# Side-chain swaps in a nanobody against a MarR family regulator

A surface that mixes charged groups with exposed nonpolar side chains poses a chemical problem: a binder must cover the greasy patches without stranding charges away from water. The site examined here, on a MarR family winged helix-turn-helix transcriptional regulator from Demequina, was such a surface.

Target sequence: MTSRTDHLADVATAAISVARKIQSVPFDDPGIVPLCHLDRIVIRHIDRFPGLQPSEVAADLGLQASNTSTAIRSLTRLGLVEKRTDGADRRAKHLHLTAAGEDVGRRVRGEWAALLDPLVSSDEDAATLARALVALDDALNRHVGSHGALGPDHTEPGAQASTSVTPS

Starting nanobody: QVQLQESGGGLVQSGGSLRLSCAASRNIKGLYEVGWYRQAPGNQRELVASINAYDFTDYVDSVKGRFTISRDIAENTVYLQMNSLNPEDTAVYYCKGIRSPSRLGGQYWGKGTQVTVSS

Predicted starting complex, target first:
Amino acid sequence: MTSRTDHLADVATAAISVARKIQSVPFDDPGIVPLCHLDRIVIRHIDRFPGLQPSEVAADLGLQASNTSTAIRSLTRLGLVEKRTDGADRRAKHLHLTAAGEDVGRRVRGEWAALLDPLVSSDEDAATLARALVALDDALNRHVGSHGALGPDHTEPGAQASTSVTPS
Amino acid sequence: QVQLQESGGGLVQSGGSLRLSCAASRNIKGLYEVGWYRQAPGNQRELVASINAYDFTDYVDSVKGRFTISRDIAENTVYLQMNSLNPEDTAVYYCKGIRSPSRLGGQYWGKGTQVTVSS
């Protein structure tokens, strides 16, 4: 009989073990320039969420700012990532993939999918795993955000944000 | 800056359907999550449905099976298809966007669109 505490501990242990094992598998695709593991995660994230600032990438991935800056600098030097100045704040740099970066991002996604395809037996199992892991990752992102300052509320004219809670 | 504009509200008879649209001023691929919220007079604004960047959806129980959220990257729009409407669905419906998973980029609200369901 396994308690909730045992299950939660097993989730954390298994997630760490799975991440390390996935990270240890080399890519077979010769079209992918040599990238360190951190660069692979960062390029994949920028591919999925273009227009983020470096601080947002670091927070989203649970990375130290220095490691994130190093990865972005490496990807930029390789011609895979570019910084754009969007809007009024010229100090704010927004990250986008180049055409070459989009190709590499697609290939990285393909390599990870190819790794897992023979290991996950059904489409239903793959969907269940993806949903559970994404949901946990999202909950962790919200938890970390609640321990730090929330981002600004970019309320449009006439809109209302429902942020008040009155306990009784 | 992200601007969100809702449309498609109106008056409809009980049992009818409406489709709400939330058009974004920037590419919605760069949004982590888009949700529909509603607020009836005297009530708190509540989540109705959301869709994230992985196309995983979530619904409040009272609308499951009746409402469908979807997004169209090419049209840069998120939709809420509302079927089998009843008077308790009457509210102002708001679109909300979240830019990144960590929420550091903040949140954006549209101005709202009125949905009125007559008995």
């Amino acid at each position: 009989m396994t308690s909730r505490t045992d299950h939660l501990a097993d989730v954390a242990t298994a997630a760490i073990s799975v991440a390390r094992k996935i990270q240890s598998v080399p890519f077979d695709d010769p079209g992918i320039v040599p990238l360190c593991h951190l660069d692979r995660i960062v390029i994949r994230h920028i591919d999925r969420f273009p227009g983020l600032q470096p601080s947002e990438v670091a927070a989203d991935l649970g990375l130290q700012a220095s490691n994130t800056s190093t990865a972005i600098r490496s990807l930029t030097r390789l011609g895979l990532v570019e910084k754009r100045t969007d809007g009024a704040d010229r100090r704010a740099k927004h990250l986008h993939l180049t055409a070459a970066g989009e190709d590499v991002g697609r290939r990285v996604r393909g390599e990870w999918a190819a790794l897992l395809d023979p290991l996950v037996s059904s489409d239903e199992d793959a969907a269940t795993l993806a949903r559970a892991l994404v949901a946990l990752d999202d909950a962790l992102n919200r938890h970390v955000g609640s321990h730090g300052a929330l981002g600004p509320d970019h309320t449009e004219p006439g809109a209302q944000a429902s942020t008040s809670v009155t306990p009784s | 800056q992200v601007q969100l504009q809702e449309s498609g509200g109106g008056l409809v008879q009980s049992g009818g359907s409406l489709r709400l649209s939330c058009a974004a001023s920037r590419n919605i691929k760069g949004l982590y999550e888009v949700g529909w919220y509603r607020q009836a007079p005297g009530n708190q604004r509540e989540l109705v449905a959301s869709i994230n960047a992985y196309d995983f959806t979530d619904y409040v129980d009272s609308v499951k099976g009746r409402f469908t959220i979807s997004r169209d990257i090419a049209e840069n729009t998120v939709y809420l298809q509302m079927n089998s409407l009843n008077p308790e669905d009457t509210a102002v419906y708001y679109c909300k966007g979240i830019r990144s998973p960590s929420r550091l980029g903040g949140q954006y609200w549209g101005k709202g669109t009125q949905v009125t369901v007559s008995s």

All structures and binding outcomes came from computation, and none was measured. Residues were numbered sequentially along each chain, not by an antibody scheme. Each mutant was built from and compared with the reference, the best design up to that point.

## 1. Q107V

Binder Q107, in CDR3, lay against target D153 and shared a backbone hydrogen bond with target H154. With Q107V introduced, predicted affinity rose, and this mutant became the reference.

Valine only grazed target V165, the binder shifted, and its G105 lost a backbone hydrogen bond to target E56. These contacts did not explain the gain.

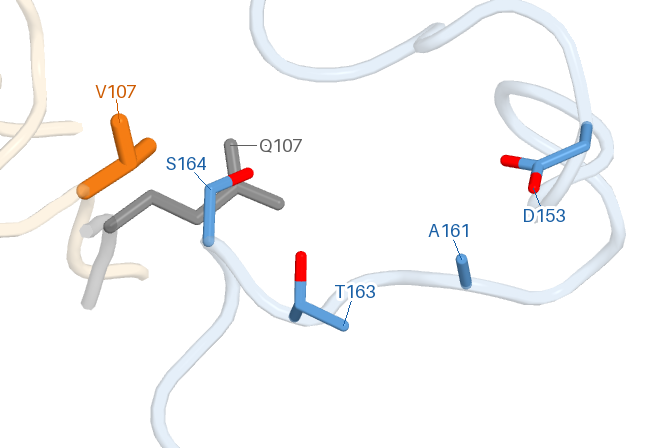
Q107V with target D153, A161, T163 and S164, showing the old side chain in gray, the new in orange and target residues in blue. The close-ups each come from a single predicted structure, whose polar contacts are dashed; some don't hold up in repeat predictions, and the text doesn't count them.

## 2. G30Y and V107Q

Binder G30, in CDR1, lightly touched target R48, F49 and P50, while binder V107 grazed target V165. When G30Y and V107Q were put into the binder, modelled affinity rose, making this mutant the reference.

The binder shifted, with Y30 resting against target P50 and the restored glutamine skimming target L150 and D153. Only G30Y now differed from the start, suggesting a benefit from laying an aromatic ring against proline.

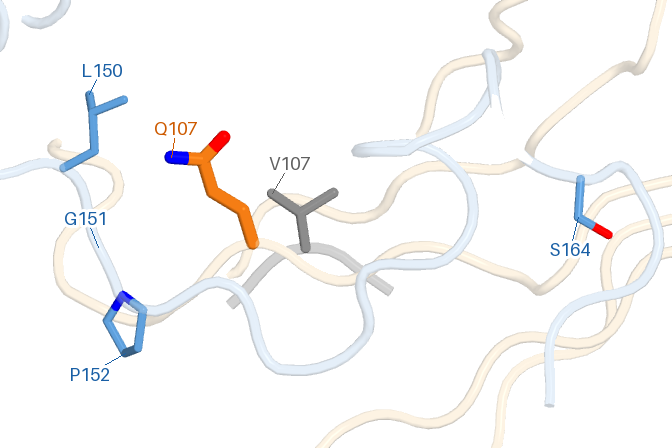
V107Q with target L150, G151, P152 and S164.

## 3. Y54F and S100T

Binder Y54, in CDR2, leaned on target R48 and V134. Binder S100, in CDR3, touched target L52 and hydrogen-bonded to target D60. The Y54F and S100T swaps sharply reduced predicted affinity and were discarded.

Both new residues kept those contacts, although binder R99 lost its contact with target L52. Neither swap could be blamed from this mutant alone.

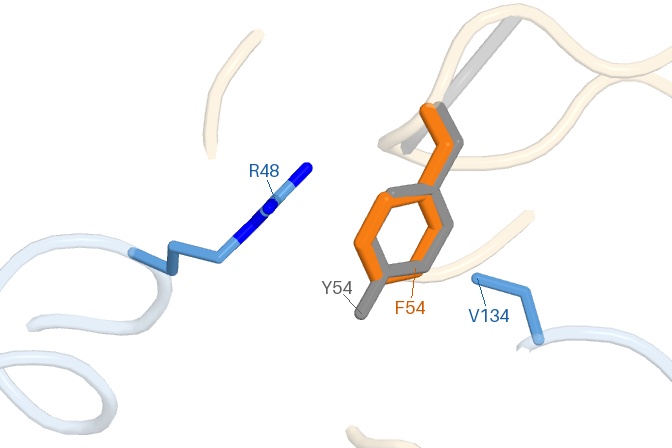
Y54F with target R48 and V134.

## 4. P101S

Binder P101, in CDR3, nestled against target H45, F49 and D60. With P101S introduced, computed affinity fell steeply, so proline stayed.

In a shifted pose, serine hydrogen-bonded to target D60 and N141 but left the two aromatic rings. The polar bonds apparently could not replace proline's fit or its restraint of the loop.

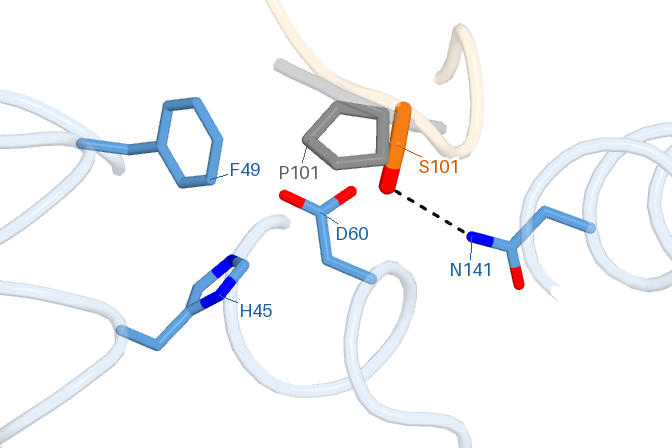
P101S with target H45, F49, D60 and N141.

## 5. P101I

Isoleucine replaced the same binder proline beside target H45, F49 and D60. When P101I was put in, predicted affinity dropped sharply, and the reference stood.

Isoleucine contacted target F49, D60 and N141 but not H45. The binder moved, and its S100 lost the hydrogen bond to target D60. Nonpolar character alone seemed insufficient, pointing to proline's shape or rigidity.

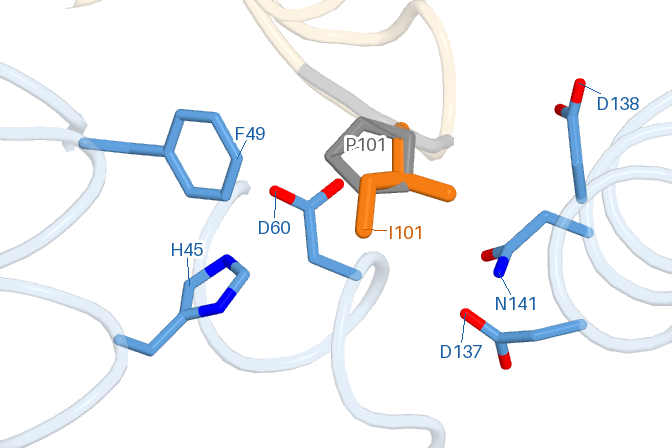
P101I with target H45, F49, D60 and N141.

## 6. Y30T and F56W

Binder Y30 covered target P50, and binder F56, in CDR2, lay along target A130, R131 and V134. The Y30T and F56W swaps greatly reduced modelled affinity and were dropped.

Both positions kept their partners, but the binder shifted and its R99 left target L52. A smaller cover for the proline or a bulkier ring against the helix could have been responsible.

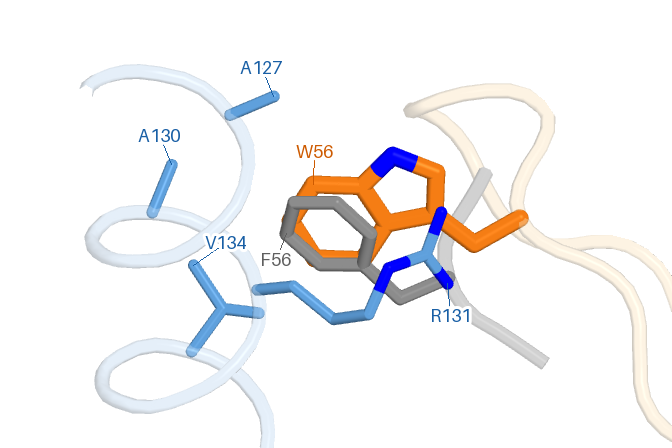
F56W with target A127, A130, R131 and V134.

## 7. S100N

Binder S100 sat against target L52 while hydrogen-bonding to target D60. With S100N introduced, predicted affinity fell far below that of the reference, which was kept.

The mutant could not be placed reliably on the target, so its contacts were unknown. The larger amide may not have fitted the space serine occupied.

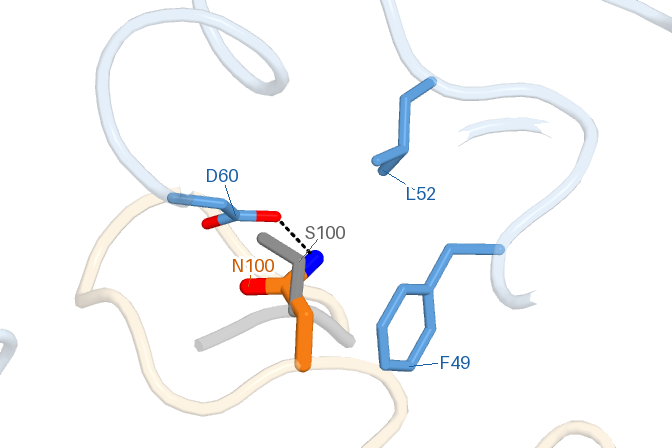
S100N with target F49, L52 and D60.

## 8. S100T

Threonine alone now replaced the binder serine between target L52 and D60. When S100T was put in, computed affinity fell, and serine was retained.

Threonine touched target L52 without bonding to D60. Binder A53 lost its backbone hydrogen bond to target R48, and binder R99 left target L52. The added methyl group probably disturbed a close fit. The larger loss in mutant 3 suggested that Y54F had added a cost there.

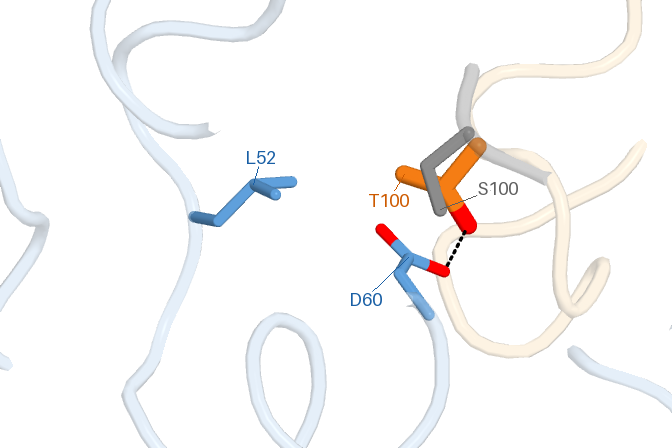
S100T with target L52 and D60.

## 9. F56W and S102G

Binder F56 contacted target A130, R131 and V134. Binder S102, in CDR3, touched target A59 and held target D60 through backbone and side-chain hydrogen bonds. The F56W and S102G swaps strongly reduced predicted affinity and were not kept.

Tryptophan retained the helix contacts, whereas glycine kept only the backbone bond. The missing hydroxyl and a looser loop were plausible causes, but tryptophan's share could not be separated.

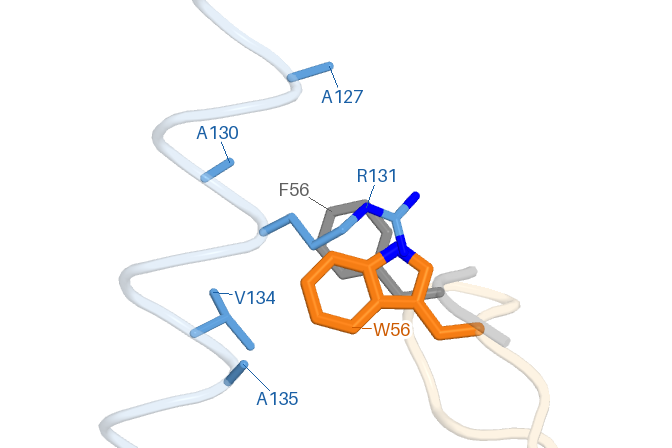
F56W with target A127, A130, R131, V134 and A135.

## 10. Y54L

Binder Y54 spanned target R48 and V134. With Y54L introduced, modelled affinity fell, so tyrosine stayed.

Leucine scarcely reached either residue, and neighbouring binder A53 lost its hold on target R48 and F49. A long, flat ring probably bridged the two helices better than a branched chain.

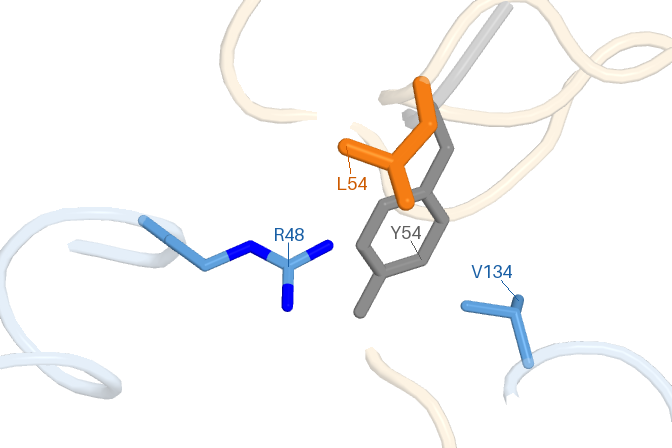
Y54L with target R48 and V134.

## 11. Y30Q and Y32R

In CDR1, binder Y30 rested on target P50, while binder Y32 contacted target F49 and D138, hydrogen-bonding to the latter. When Y30Q and Y32R were put in, predicted affinity fell sharply, and both were discarded.

Glutamine hydrogen-bonded to the backbone of target P50. Arginine touched target F49 and formed salt bridges with target D60 and D138. The binder shifted, and its R99 and S100 left target L52. The new charge pairs apparently did not repay the lost aromatic surface and CDR3 contacts.

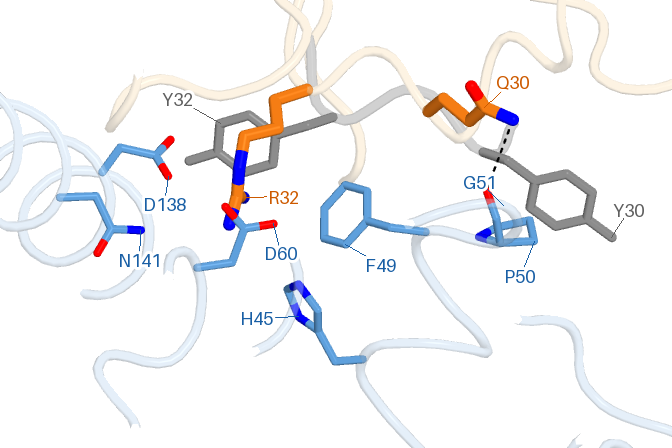
Y30Q and Y32R with target F49, P50, D60 and D138.

## 12. K29Q

Binder K29, in CDR1, only brushed target R48. The K29Q swap was roughly neutral with respect to predicted affinity, and the reference was unchanged.

Glutamine made the same glancing contact despite a shift in pose, suggesting that this side chain contributed little.

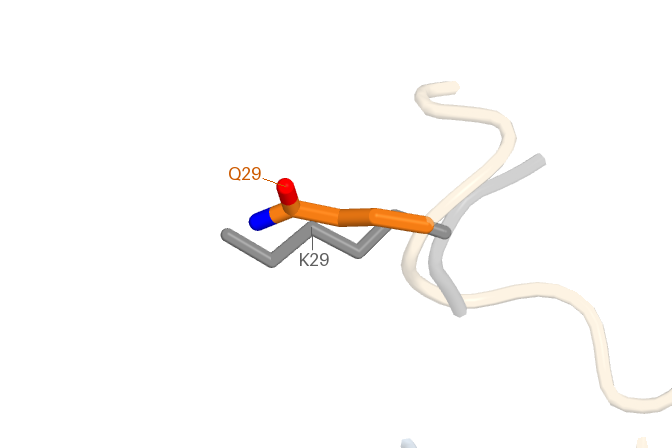
K29Q, with no target residue near enough to be drawn.

## 13. P101H and G105L

In CDR3, binder P101 sat against target H45, F49 and D60, and binder G105 grazed target L52 and E56. With P101H and G105L introduced, computed affinity fell steeply, and neither was kept.

No dependable bound structure emerged. The loss matched the earlier proline replacements, although bulk at binder position 105 might also have contributed.

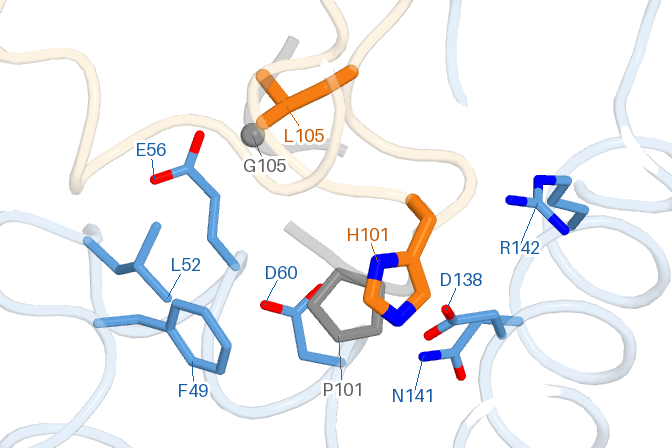
P101H and G105L with target F49, L52, E56 and D60.

## 14. S100L and Q107N

Binder S100 engaged target L52 and D60, whereas binder Q107 skimmed target L150 and D153. When S100L and Q107N were put in, predicted affinity dropped greatly, and the reference stood.

The binder's placement was too uncertain to assign contacts. Leucine's bulk and lack of a hydroxyl made it the likelier cause, though neither swap was tested alone.

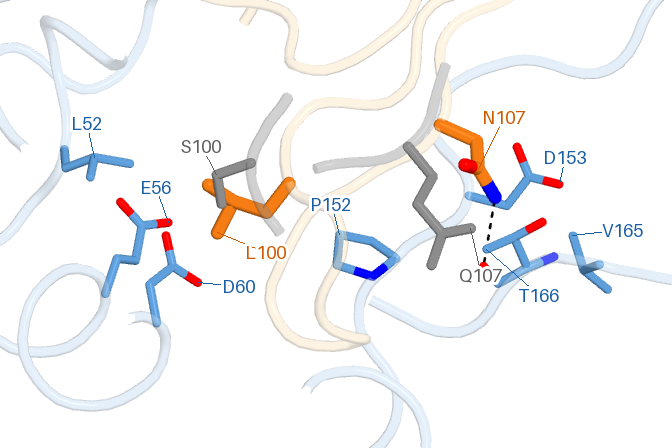
S100L and Q107N with target L52, E56, D60 and D153.

## 15. R103G and L104V

In CDR3, binder R103 formed a salt bridge with target D138 while lying against the like-charged target R142. Binder L104 touched target A59. The R103G and L104V swaps reduced modelled affinity and were dropped.

Glycine shared a backbone hydrogen bond with target G151, valine contacted target E56 and A59, and binder A53 left target F49. The salt bridge may have been worth more than the repulsion cost, but the swaps were not separated.

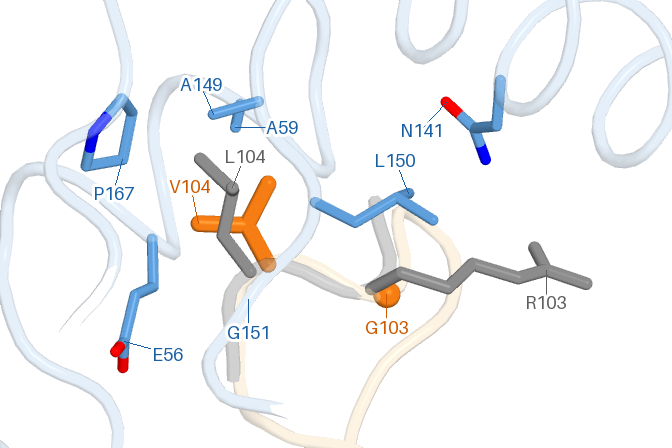
R103G and L104V with target E56, A59, N141 and G151.

## 16. L31I and R99K

Binder L31, in CDR1, brushed target F49. Binder R99, in CDR3, touched target L52 and hydrogen-bonded to the backbone of target P50. With L31I and R99K introduced, predicted affinity fell, and neither was kept.

Isoleucine made no lasting contact, and lysine kept only target L52. New interactions, including a salt bridge from binder E33 to target R142, did not compensate. Losing arginine's hydrogen bond was one possible cause.

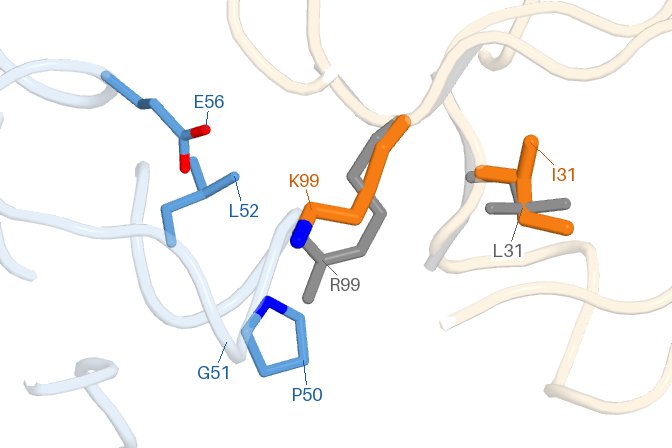
L31I and R99K with target P50, G51, L52 and E56.

## What the target favored

Mutant 2 was the best design overall. It differed from the start only by G30Y and had far higher predicted affinity, with moderate confidence in the modelled interface.

Final sequence: QVQLQESGGGLVQSGGSLRLSCAASRNIKYLYEVGWYRQAPGNQRELVASINAYDFTDYVDSVKGRFTISRDIAENTVYLQMNSLNPEDTAVYYCKGIRSPSRLGGQYWGKGTQVTVSS

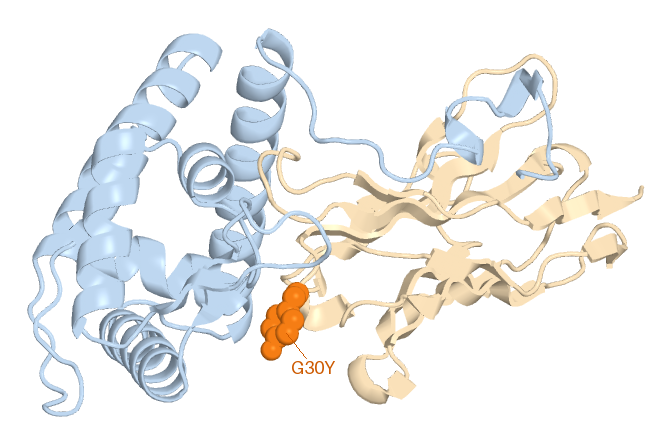
The final complex, with the target in pale blue, the binder in pale orange and the G30Y side chain as orange spheres.

The predictions favored aromatic binder residues in CDR1 and CDR2: Y30 on target P50, Y32 on target F49 and D138, Y54 across target R48 and V134, and F56 along the target helix at A130, R131 and V134. In CDR3, they favored a compact S100, P101 and S102 segment around target D60, flanked by arginines at binder positions 99 and 103. Support was most direct for binder positions 30, 54, 100 and 101, since the others changed only in pairs. Binder positions 29 and 107 tolerated the single swaps tried.

The predictions argued against enlarging binder S100, replacing binder P101, or trading the interface tyrosines for nonaromatic side chains, even where new hydrogen bonds or salt bridges formed.